Side-chain edits in a nanobody against a pseudouridine synthase

The nanobody covered a mixed surface on a Bacillota pseudouridine synthase, where exposed hydrophobic side chains lay beside acidic residues and accessible loop backbone. Nothing was measured in a lab: all structures and effects were computed predictions.

Target sequence: MKDLYYILMYNNLGNVKECKTLIKHGLIQVNGVVETNCKRKIQEEDVLIYQGKMLKSQPFHYLMLNKPQGYLCANKDEKEKCVVDLIDYPDCFCLGRLDRDTTGLLILTNDKSLKKLLLPQNHVEKTYLVETKERLNKEDQEAFKRGIIIDQKIQCLPAKLEIIDDYHGYVTIEEGKYHQIKKMFLSLKNEVVSLKRISFDEIFLDENLSEGMSRPLNKEERNKLIKKAAQY

Starting nanobody: QVQLVESGGGMVQPGGSLRLSCAASGFTFRLYAMSWVRRAPGKGPEWVSYISNNGYKKLYADSVKGRFTISRDNAKNTLYLQMNSLKPEDTALYYCARFERKTREMAYWGQGTQVTVSS

Predicted structure:
């Protein structure tokens, strides 16, 4: 937990003296009540108001979003809905983008040190639940294991297909080529009907997080990502 | 033109209830988080409550938790505040405001609706 005056500095409201002056003059509300104690500890869920502006309660944000279909990752688009429209911190970027019609686990953060997790040479694992148009079979599993060629010339890394039933499977990949899973099934003369990311590295989509909702990553989840990024 | 029109205020005895409405027009209501703010006599504005664009995240000021409930109907472009167990210190002019995610400002305040809680 950080002191209130330090949180004001995160929000670019001035140096230490200037921020303490704002607080002492009664210009800051915490949870709807004027706060004059510069050293009040601020929790993540506290709502800070200054001159009609809702300040960020902490400098770094780590969010889990259960991404709904039809939203674009990390873009401004005048005609399309963007995932940043579903969160309170639109200066976050997507940690592992999902396609517009792909759903499920999306991590958003403004901690640029985590971008290392996105480098293809770091082979961060991602697991998806896939629904296919045609039946899945053991030959498909072997093809994933060998590494599927997409776009008739691009060799994918070995991946894993775990068949759940005739039309559903878990796909685990260590890279993120453009439309990779969809193209892998196209190479097998099949078609992805739906695609949902369930995990990114050791982080799993929260079963209690409804589609379209977000929450902060808990301490364990944040530490897992930070430790993983520190390895690179 | 962005317009927000508050209604539903009135005079009520302590312990009573009121339901405020905010009619929104001039923008795509379902894309924006919304807030209620109040201004008591002789005081500056106080934030009261916040609701995300899809309605799943709701936040409340400490002074109103457990007594007030924010909600929205995106099909009717309307924001609501159910106020129960009203106290004299809830007496204020109540405004709805649109939350601007990029600037993080509460903007486009309406004219307000007066809530008076007295014996």
């Amino acid at each position: 937990m950080k002191d209130l005056y330090y949180i004001l500095m995160y929000n670019n409201l001035g140096n230490v003296k200037e921020c303490k002056t704002l607080i002492k003059h009664g210009l800051i509300q915490v949870n709807g009540v004027v706060e004059t104690n510069c050293k009040r500890k601020i929790q993540e869920e506290d709502v800070l108001i200054y001159q009609g502006k809702m300040l960020k309660s902490q400098p770094f944000h780590y969010l889990m979003l259960n991404k709904p279909q039809g939203y674009l990752c990390a873009n401004k688009d005048e005609k399309e809905k963007c995932v940043v429209d579903l969160i309170d911190y639109p200066d976050c970027f997507c940690l592992g983008r999902l396609d517009r019609d792909t759903t499920g686990l999306l991590i958003l953060t403004n901690d640029k040190s985590l971008k290392k997790l996105l480098l293809p040479q770091n082979h961060v694992e991602k697991t998806y639940l896939v629904e296919t148009k045609e039946r899945l079979n053991k030959e498909d599993q072997e093809a994933f294991k060998r590494g599927i060629i997409i776009d008739q010339k691009i060799q994918c890394l070995p991946a894993k297909l775990e068949i759940i039933d005739d039309y559903h499977g878990y796909v685990t990949i260590e890279e993120g080529k453009y439309h990779q899973i969809k193209k892998m099934f196209l190479s097998l003369k099949n078609e992805v009907v739906s695609l949902k990311r369930i995990s990114f590295d050791e982080i799993f989509l929260d079963e209690n997080l409804s589609e379209g909702m977000s929450r902060p990553l808990n301490k364990e989840e944040r530490n897992k990502l930070i430790k993983k990024a520190a390895q690179y | 033109q962005v317009q927000l029109v508050e209604s539903g205020g009135g005079m009520v005895q302590p312990g009573g209830s009121l339901r405020l409405s905010c009619a929104a027009s001039g923008f795509t209501f379902r894309l924006y988080a919304m807030s209620w703010v109040r201004r008591a006599p002789g005081k500056g504005p106080e934030w009261v409550s916040y609701i995300s664009n899809n309605g799943y995240k709701k936040l409340y000021a400490d002074s109103v938790k457990g007594r007030f409930t924010i909600s929205r109907d995106n099909a009717k472009n309307t924001l609501y505040l159910q106020m129960n167990s009203l106290k004299p210190e809830d007496t204020a002019l109540y405004y709805c405001a649109r939350f601007e995610r990029k600037t993080r400002e509460m903007a486009y305040w309406g004219q307000g609706t007066q809530v008076t809680v007295s014996s």

Residues are numbered sequentially along each chain, not by an antibody scheme. Every edit was in the nanobody, and each mutant was compared with its parent, the best design up to that point.

The first mutant had serine in place of Tyr50, tyrosine in place of Asn53 and isoleucine in place of Thr103. Tyr50 had rested on target Met54 and hydrogen-bonded to Asp88, while the others grazed target Leu86 and Lys53, respectively. Predicted affinity fell far below the parent's. No reliable pose emerged, and the lost tyrosine ring was only one possible cause.

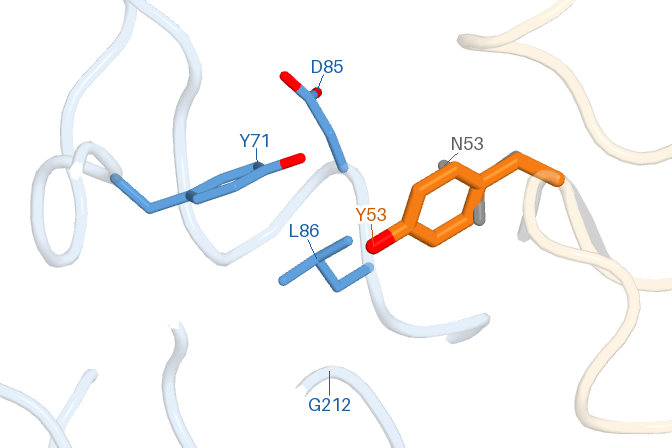
Tyrosine in place of Asn53, overlaid on the parent's pose near target Asp85 and Leu86, with the old side chain gray, the new orange and the target blue. Each close-up shows one of several predicted models, with close polar atoms joined by dashes; a bond that most other predictions lack is treated as absent in the text.

Next came glycine in place of Tyr56, which had no steady contact, and aspartate in place of Met106, which lay against target Ile49 and Gly52. The computed effect on binding was severely detrimental. The complex became uncertain, perhaps because a charge suited that nonpolar patch poorly.

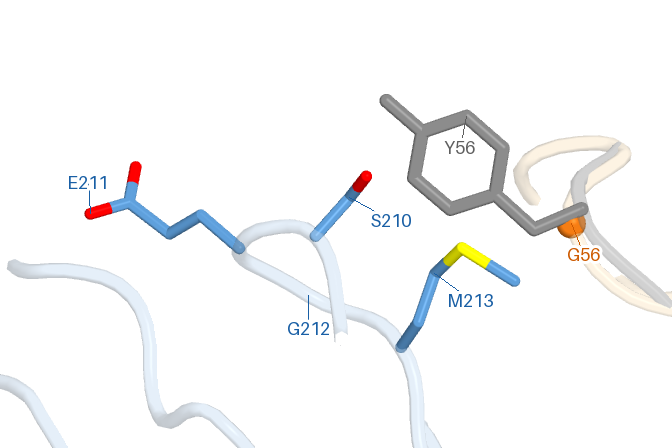
Glycine in place of Tyr56, overlaid on the parent's pose near target Glu211 and Met213.

Tyrosine was then tried in place of Phe99, which touched target Met54. With this edit, the binder was predicted to bind far less tightly. It could not be placed reliably, suggesting that the added hydroxyl lacked room or a polar partner.

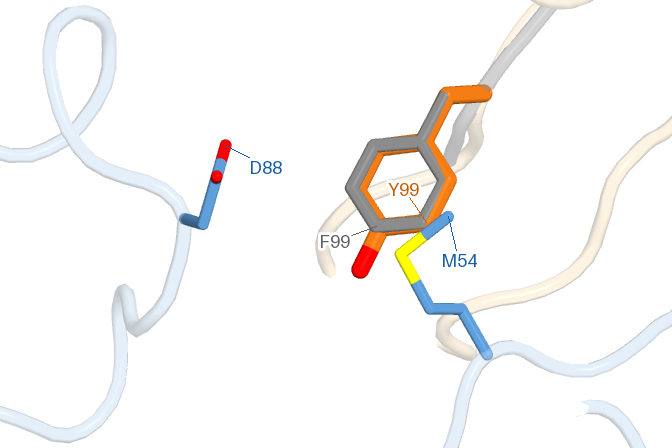
Tyrosine in place of Phe99, overlaid on the parent's pose near target Met54 and Asp88.

Valine in place of Leu59 was paired with glutamine in place of Thr103. The leucine had packed against target Val47, and the threonine had brushed Lys53. Modelled affinity declined steeply. No convincing pose remained, possibly because valine was too short to reach target Val47.

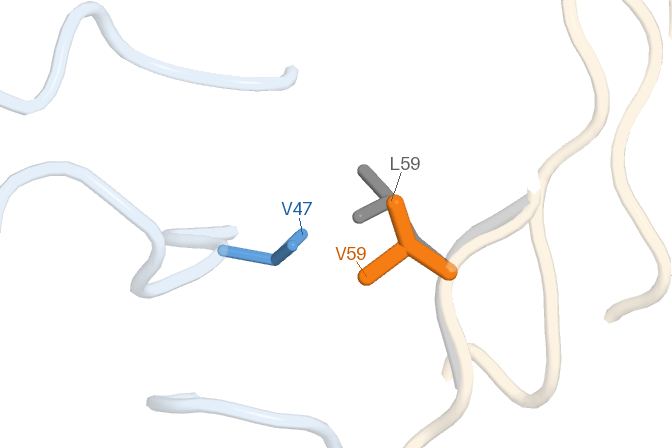
Valine in place of Leu59, overlaid on the parent's pose beside target Val47.

Another mutant had glutamate in place of Lys57, which lacked a steady partner, and arginine in place of Lys102, which skimmed target Pro90. The predicted effect was favorable, and both edits were carried forward. Neither position changed its contacts, leaving the gain unexplained.

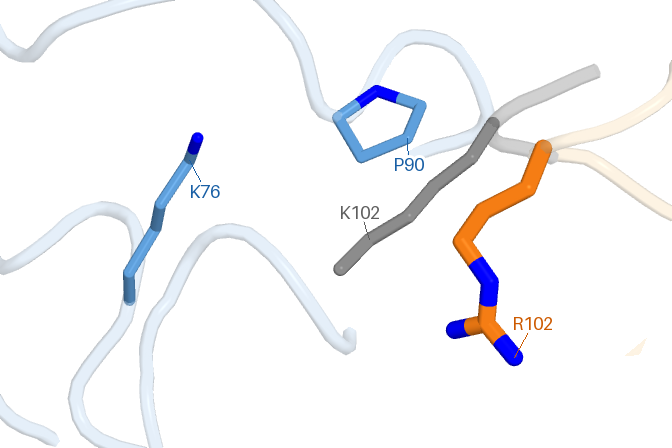
Arginine in place of Lys102, near target Lys76 and Pro90.

Phenylalanine went in place of Asn54, which touched target Met213 and hydrogen-bonded to the Ser214 backbone. With it, the binder was expected to bind less tightly. The ring still met target Met213 but could not form the hydrogen bond, a likely cost. Binder Glu57 also came near the like-charged target Asp88.

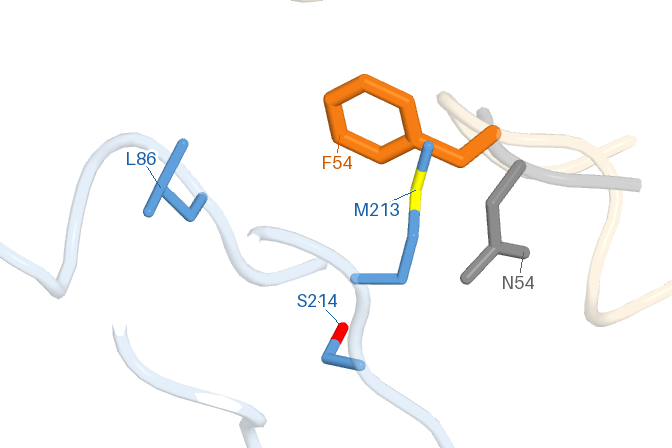
Phenylalanine in place of Asn54, beside target Met213 and Ser214.

Aspartate in place of Leu59 came with threonine in place of Arg101. In this parent, the old residues leaned on target Val47 and Asp88, respectively. Predicted affinity dropped sharply. The pose was unresolved; a charge beside a hydrophobic residue or a lost positive charge beside an acidic one could have been responsible.

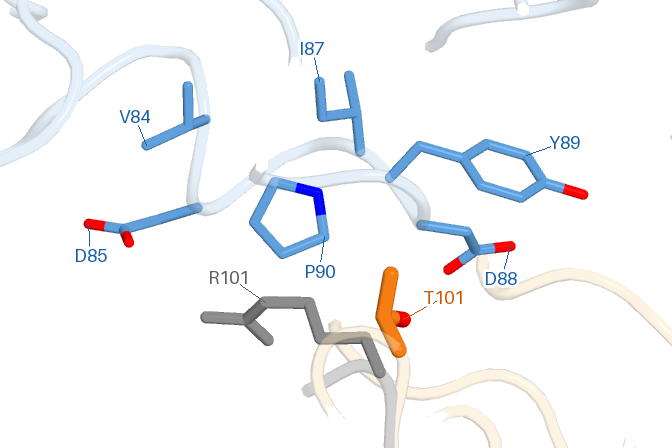
Threonine in place of Arg101, overlaid on the parent's pose near target Asp85 and Asp88.

The next edits were arginine in place of Tyr56, which now lay against target Arg215 and Pro216, and isoleucine in place of Leu59, the partner of target Val47. Their computed effect was detrimental. Ile59 kept its contact. Arg56 formed a salt bridge with target Asp206 and bonded to the Asn208 backbone, but sat close to the positive Arg215. That repulsion, and the lost bond from binder Asn54 to the target Ser214 backbone, may have outweighed the new contacts.

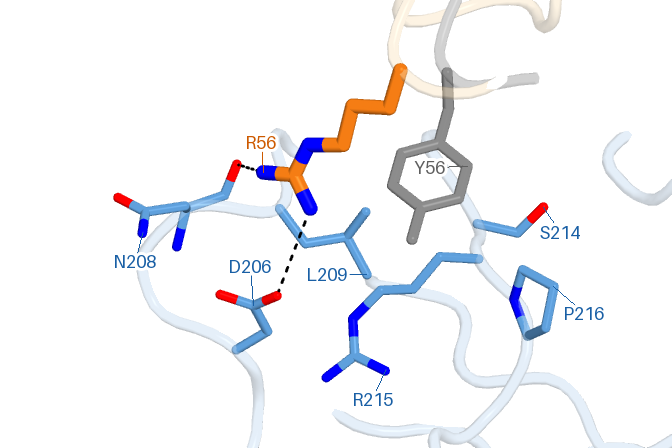
Arginine in place of Tyr56, among target Asp206, Asn208, Arg215 and Pro216.

A CDR3 mutant had isoleucine in place of Phe99, lysine in place of Arg104 and glutamine in place of Glu105. Phe99 had touched target Met54, Arg104 had bonded to that residue's backbone and rested on Lys56, and Glu105 had met target Lys53. With these edits, the binder was predicted to bind more tightly, and it became the parent. Ile99 kept the hydrophobic contact. Lys104 retained the backbone pairing with target Met54, packed against it and bonded to the Asp88 backbone, while Gln105 added bonds to the backbone of target Gln51 and Gly52. This backbone recognition plausibly helped, though no edit was tested alone.

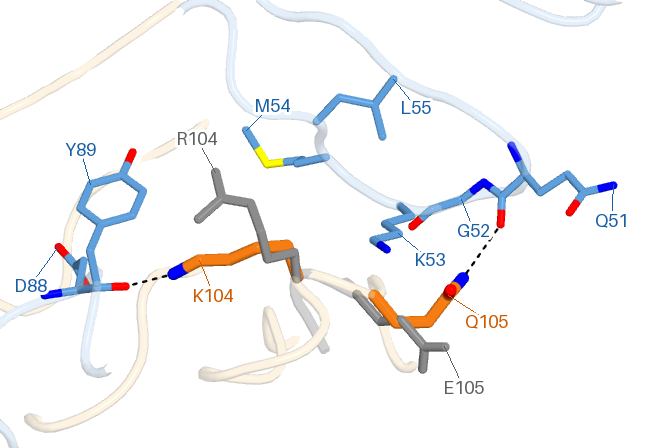
Lysine in place of Arg104 and glutamine in place of Glu105, near target Gln51, Gly52, Met54 and Asp88.

Then came asparagine in place of Leu31, isoleucine in place of Tyr50 and histidine in place of Ser52. Leu31 had grazed target Asp85 and Asp88, Tyr50 had covered target Met54, and Ser52 had just reached target Asp88. Computed affinity declined greatly. No dependable pose was found, perhaps reflecting the lost tyrosine or crowding by histidine.

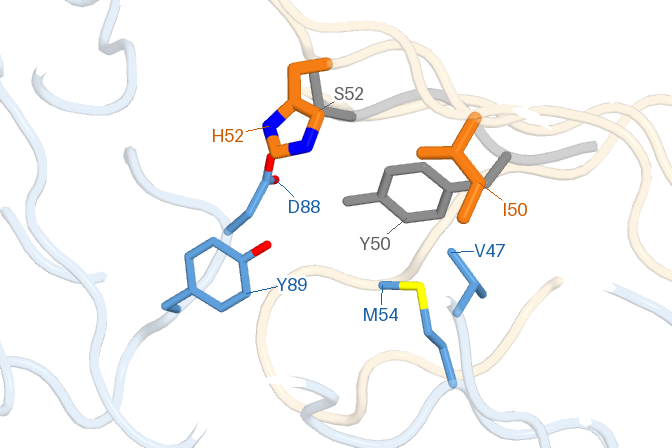
Histidine in place of Ser52 and isoleucine in place of Tyr50, near target Met54 and Asp88.

Phenylalanine in place of Tyr56 was combined with leucine in place of Arg101. The tyrosine had rested on target Arg215 and Pro216. The arginine now formed a salt bridge with target Asp85, bonded to the Val84 backbone and touched Pro90. The predicted effect was strongly detrimental. Neither new residue held a steady contact, and binder Asn53 and Asn54 lost contacts too. Leucine's inability to make arginine's polar interactions probably contributed.

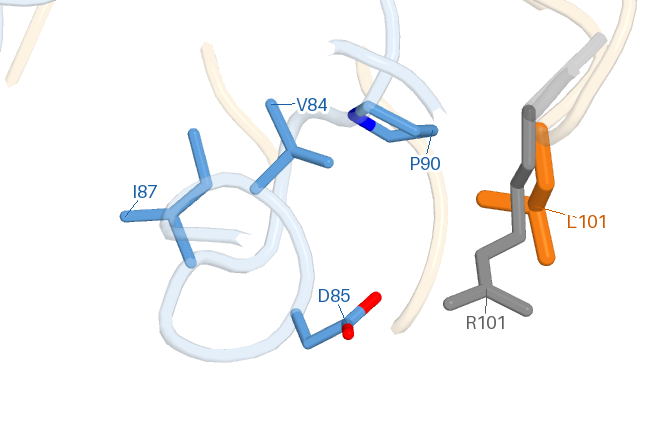
Leucine in place of Arg101, near target Val84, Asp85 and Pro90.

Isoleucine was tried alone in place of Leu31, which lightly touched target Asp85 and Asp88. With this edit, the binder was expected to bind more tightly, and it became the parent. Ile31 packed against target Asp85, and binder Arg102 settled onto target Pro90. Branching nearer the backbone seemed to give a closer fit at the same size.

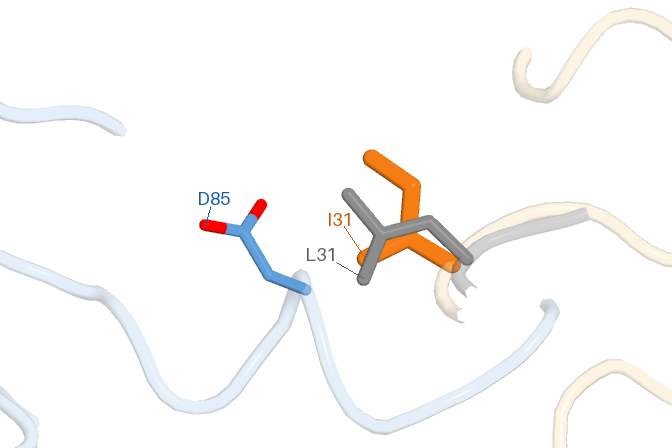
Isoleucine in place of Leu31, beside target Asp85.

The following mutant had lysine in place of Ser52, aspartate in place of Asn54 and histidine in place of Met106. Ser52 had brushed target Asp88, Asn54 had engaged target Met213 and Ser214, and Met106 had covered target Ile49 and Gly52. Modelled affinity fell far below the parent's. The pose was uncertain, and either the new charges or a polar ring on the nonpolar patch might have interfered.

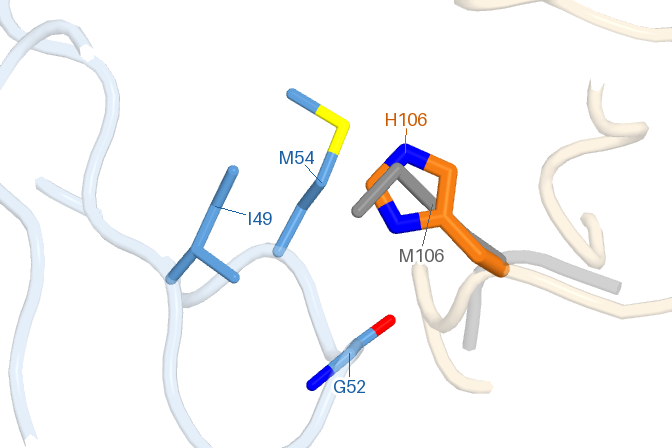
Histidine in place of Met106, overlaid on the parent's pose near target Ile49 and Gly52.

Next were phenylalanine in place of Tyr50, aspartate in place of Ser52 and lysine in place of Arg101. Tyr50 had met target Met54, Ser52 had bordered target Asp88, and Arg101 had held target Asp85, Pro90 and the backbone of Val84 and Ile87. The computed effect was highly detrimental. Phe50 kept its packing, and Asp52 only skimmed target Pro216. Lys101 shifted the salt bridge to target Asp88 and lost the backbone bonds, while binder Asn53 let go of that aspartate. Charge alone may not replace arginine's branched hydrogen-bonding group, although the added acid could also have hurt.

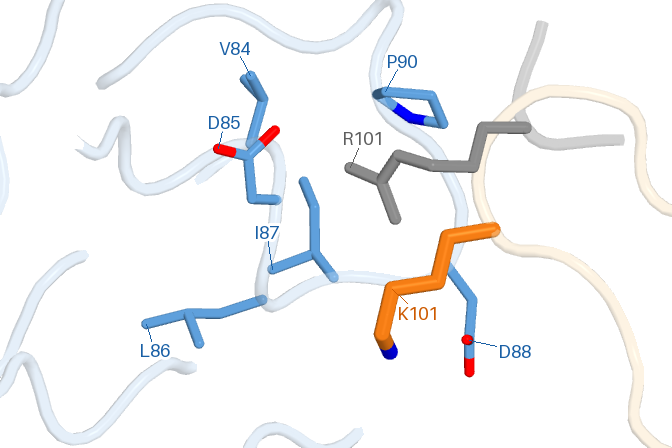
Lysine in place of Arg101, near target Val84, Asp85, Ile87 and Asp88.

Phenylalanine was put in place of both Ala33, which grazed target Asp88, and Tyr50, which lay on target Met54. With both, the binder was predicted to bind much less tightly. No trustworthy pose remained. Since Phe50 had kept its packing in the previous mutant, bulk at position 33 was a plausible cause.

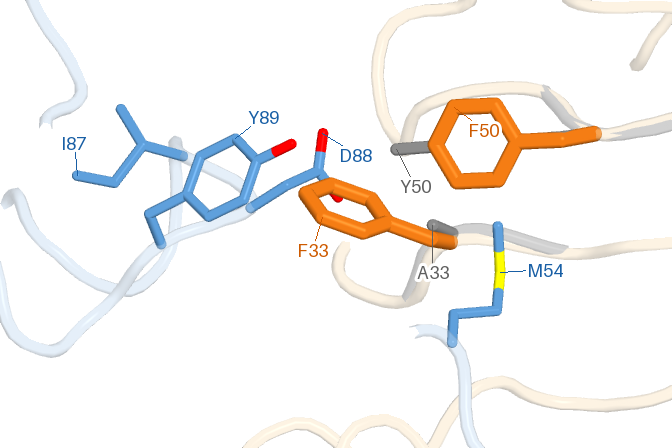
Phenylalanine in place of Tyr50 and Ala33, overlaid on the parent's pose near target Met54 and Asp88.

Another mutant carried asparagine in place of Tyr32, arginine in place of Ser52 and leucine in place of Arg101. The first two had barely reached target Asp88, while Arg101 had gripped target Asp85 and nearby backbone. Predicted affinity declined sharply. The binder found no settled position, consistent with a need for Arg101 without proving it.

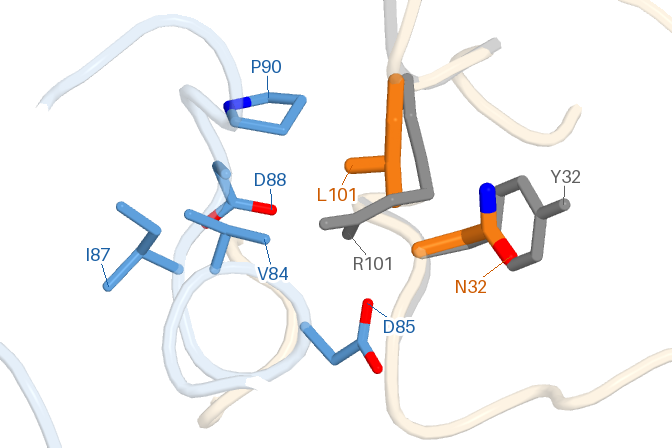
Leucine in place of Arg101 and asparagine in place of Tyr32, overlaid on the parent's pose near target Asp85 and Asp88.

Tyrosine in place of Arg101, the partner of target Asp85, was paired with serine in place of Met106, which covered target Ile49 and Gly52. The modelled effect was severely detrimental. No reliable complex formed, probably because a salt bridge and hydrophobic packing were removed together.

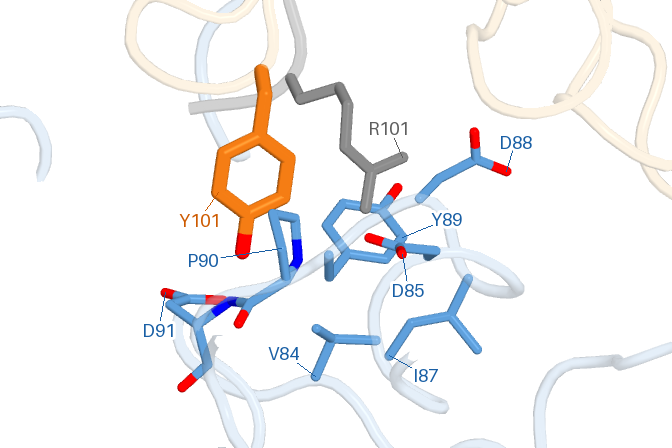
Tyrosine in place of Arg101, overlaid on the parent's pose near target Asp85, Asp88 and Pro90.

The best design carried Ile31, Glu57, Ile99, Arg102, Lys104 and Gln105. It was predicted to bind far better than the starting nanobody, with a confidently modelled interface.

Final nanobody: QVQLVESGGGMVQPGGSLRLSCAASGFTFRIYAMSWVRRAPGKGPEWVSYISNNGYEKLYADSVKGRFTISRDNAKNTLYLQMNSLKPEDTALYYCARIERRTKQMAYWGQGTQVTVSS

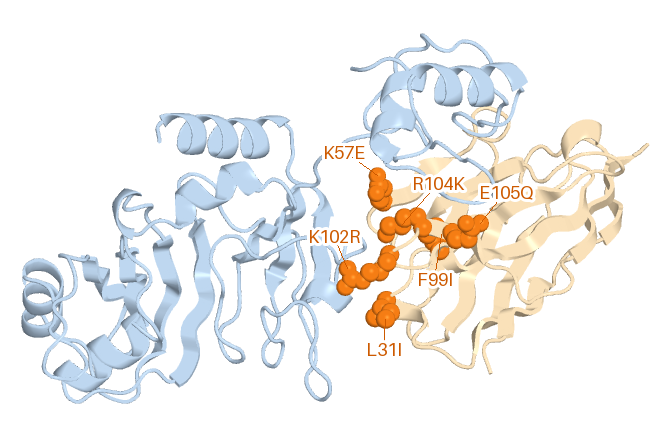
The whole final complex, with the target pale blue, the binder pale orange and side chains that differ from the start as orange spheres.

Overall, the predictions favored nonpolar packing on the target's hydrophobic patch: binder Trp47, Leu59 and Met106 over target Val47 and Ile49, and binder Tyr50 and Ile99 on target Met54. At the target's acidic stretch around Asp85 and Asp88, they favored arginine at binder position 101, supplying both charge and bonds to the backbone, and isoleucine at 31. Binder Asn53, Asn54, Lys104 and Gln105 offered polar groups to exposed target backbone, Tyr56 covered target Arg215 and Pro216, and the framework bonded to target Gln29 and Asn31.

The clearest things to avoid, each tested alone, were tyrosine at binder position 99 and phenylalanine at 54. Less certainly, because these edits came in combinations, the predictions disfavored polar residues at 106, shorter or charged ones at 59, bulk or charge at 52, and replacing Tyr50, Tyr56 or Arg101, even with a close chemical relative.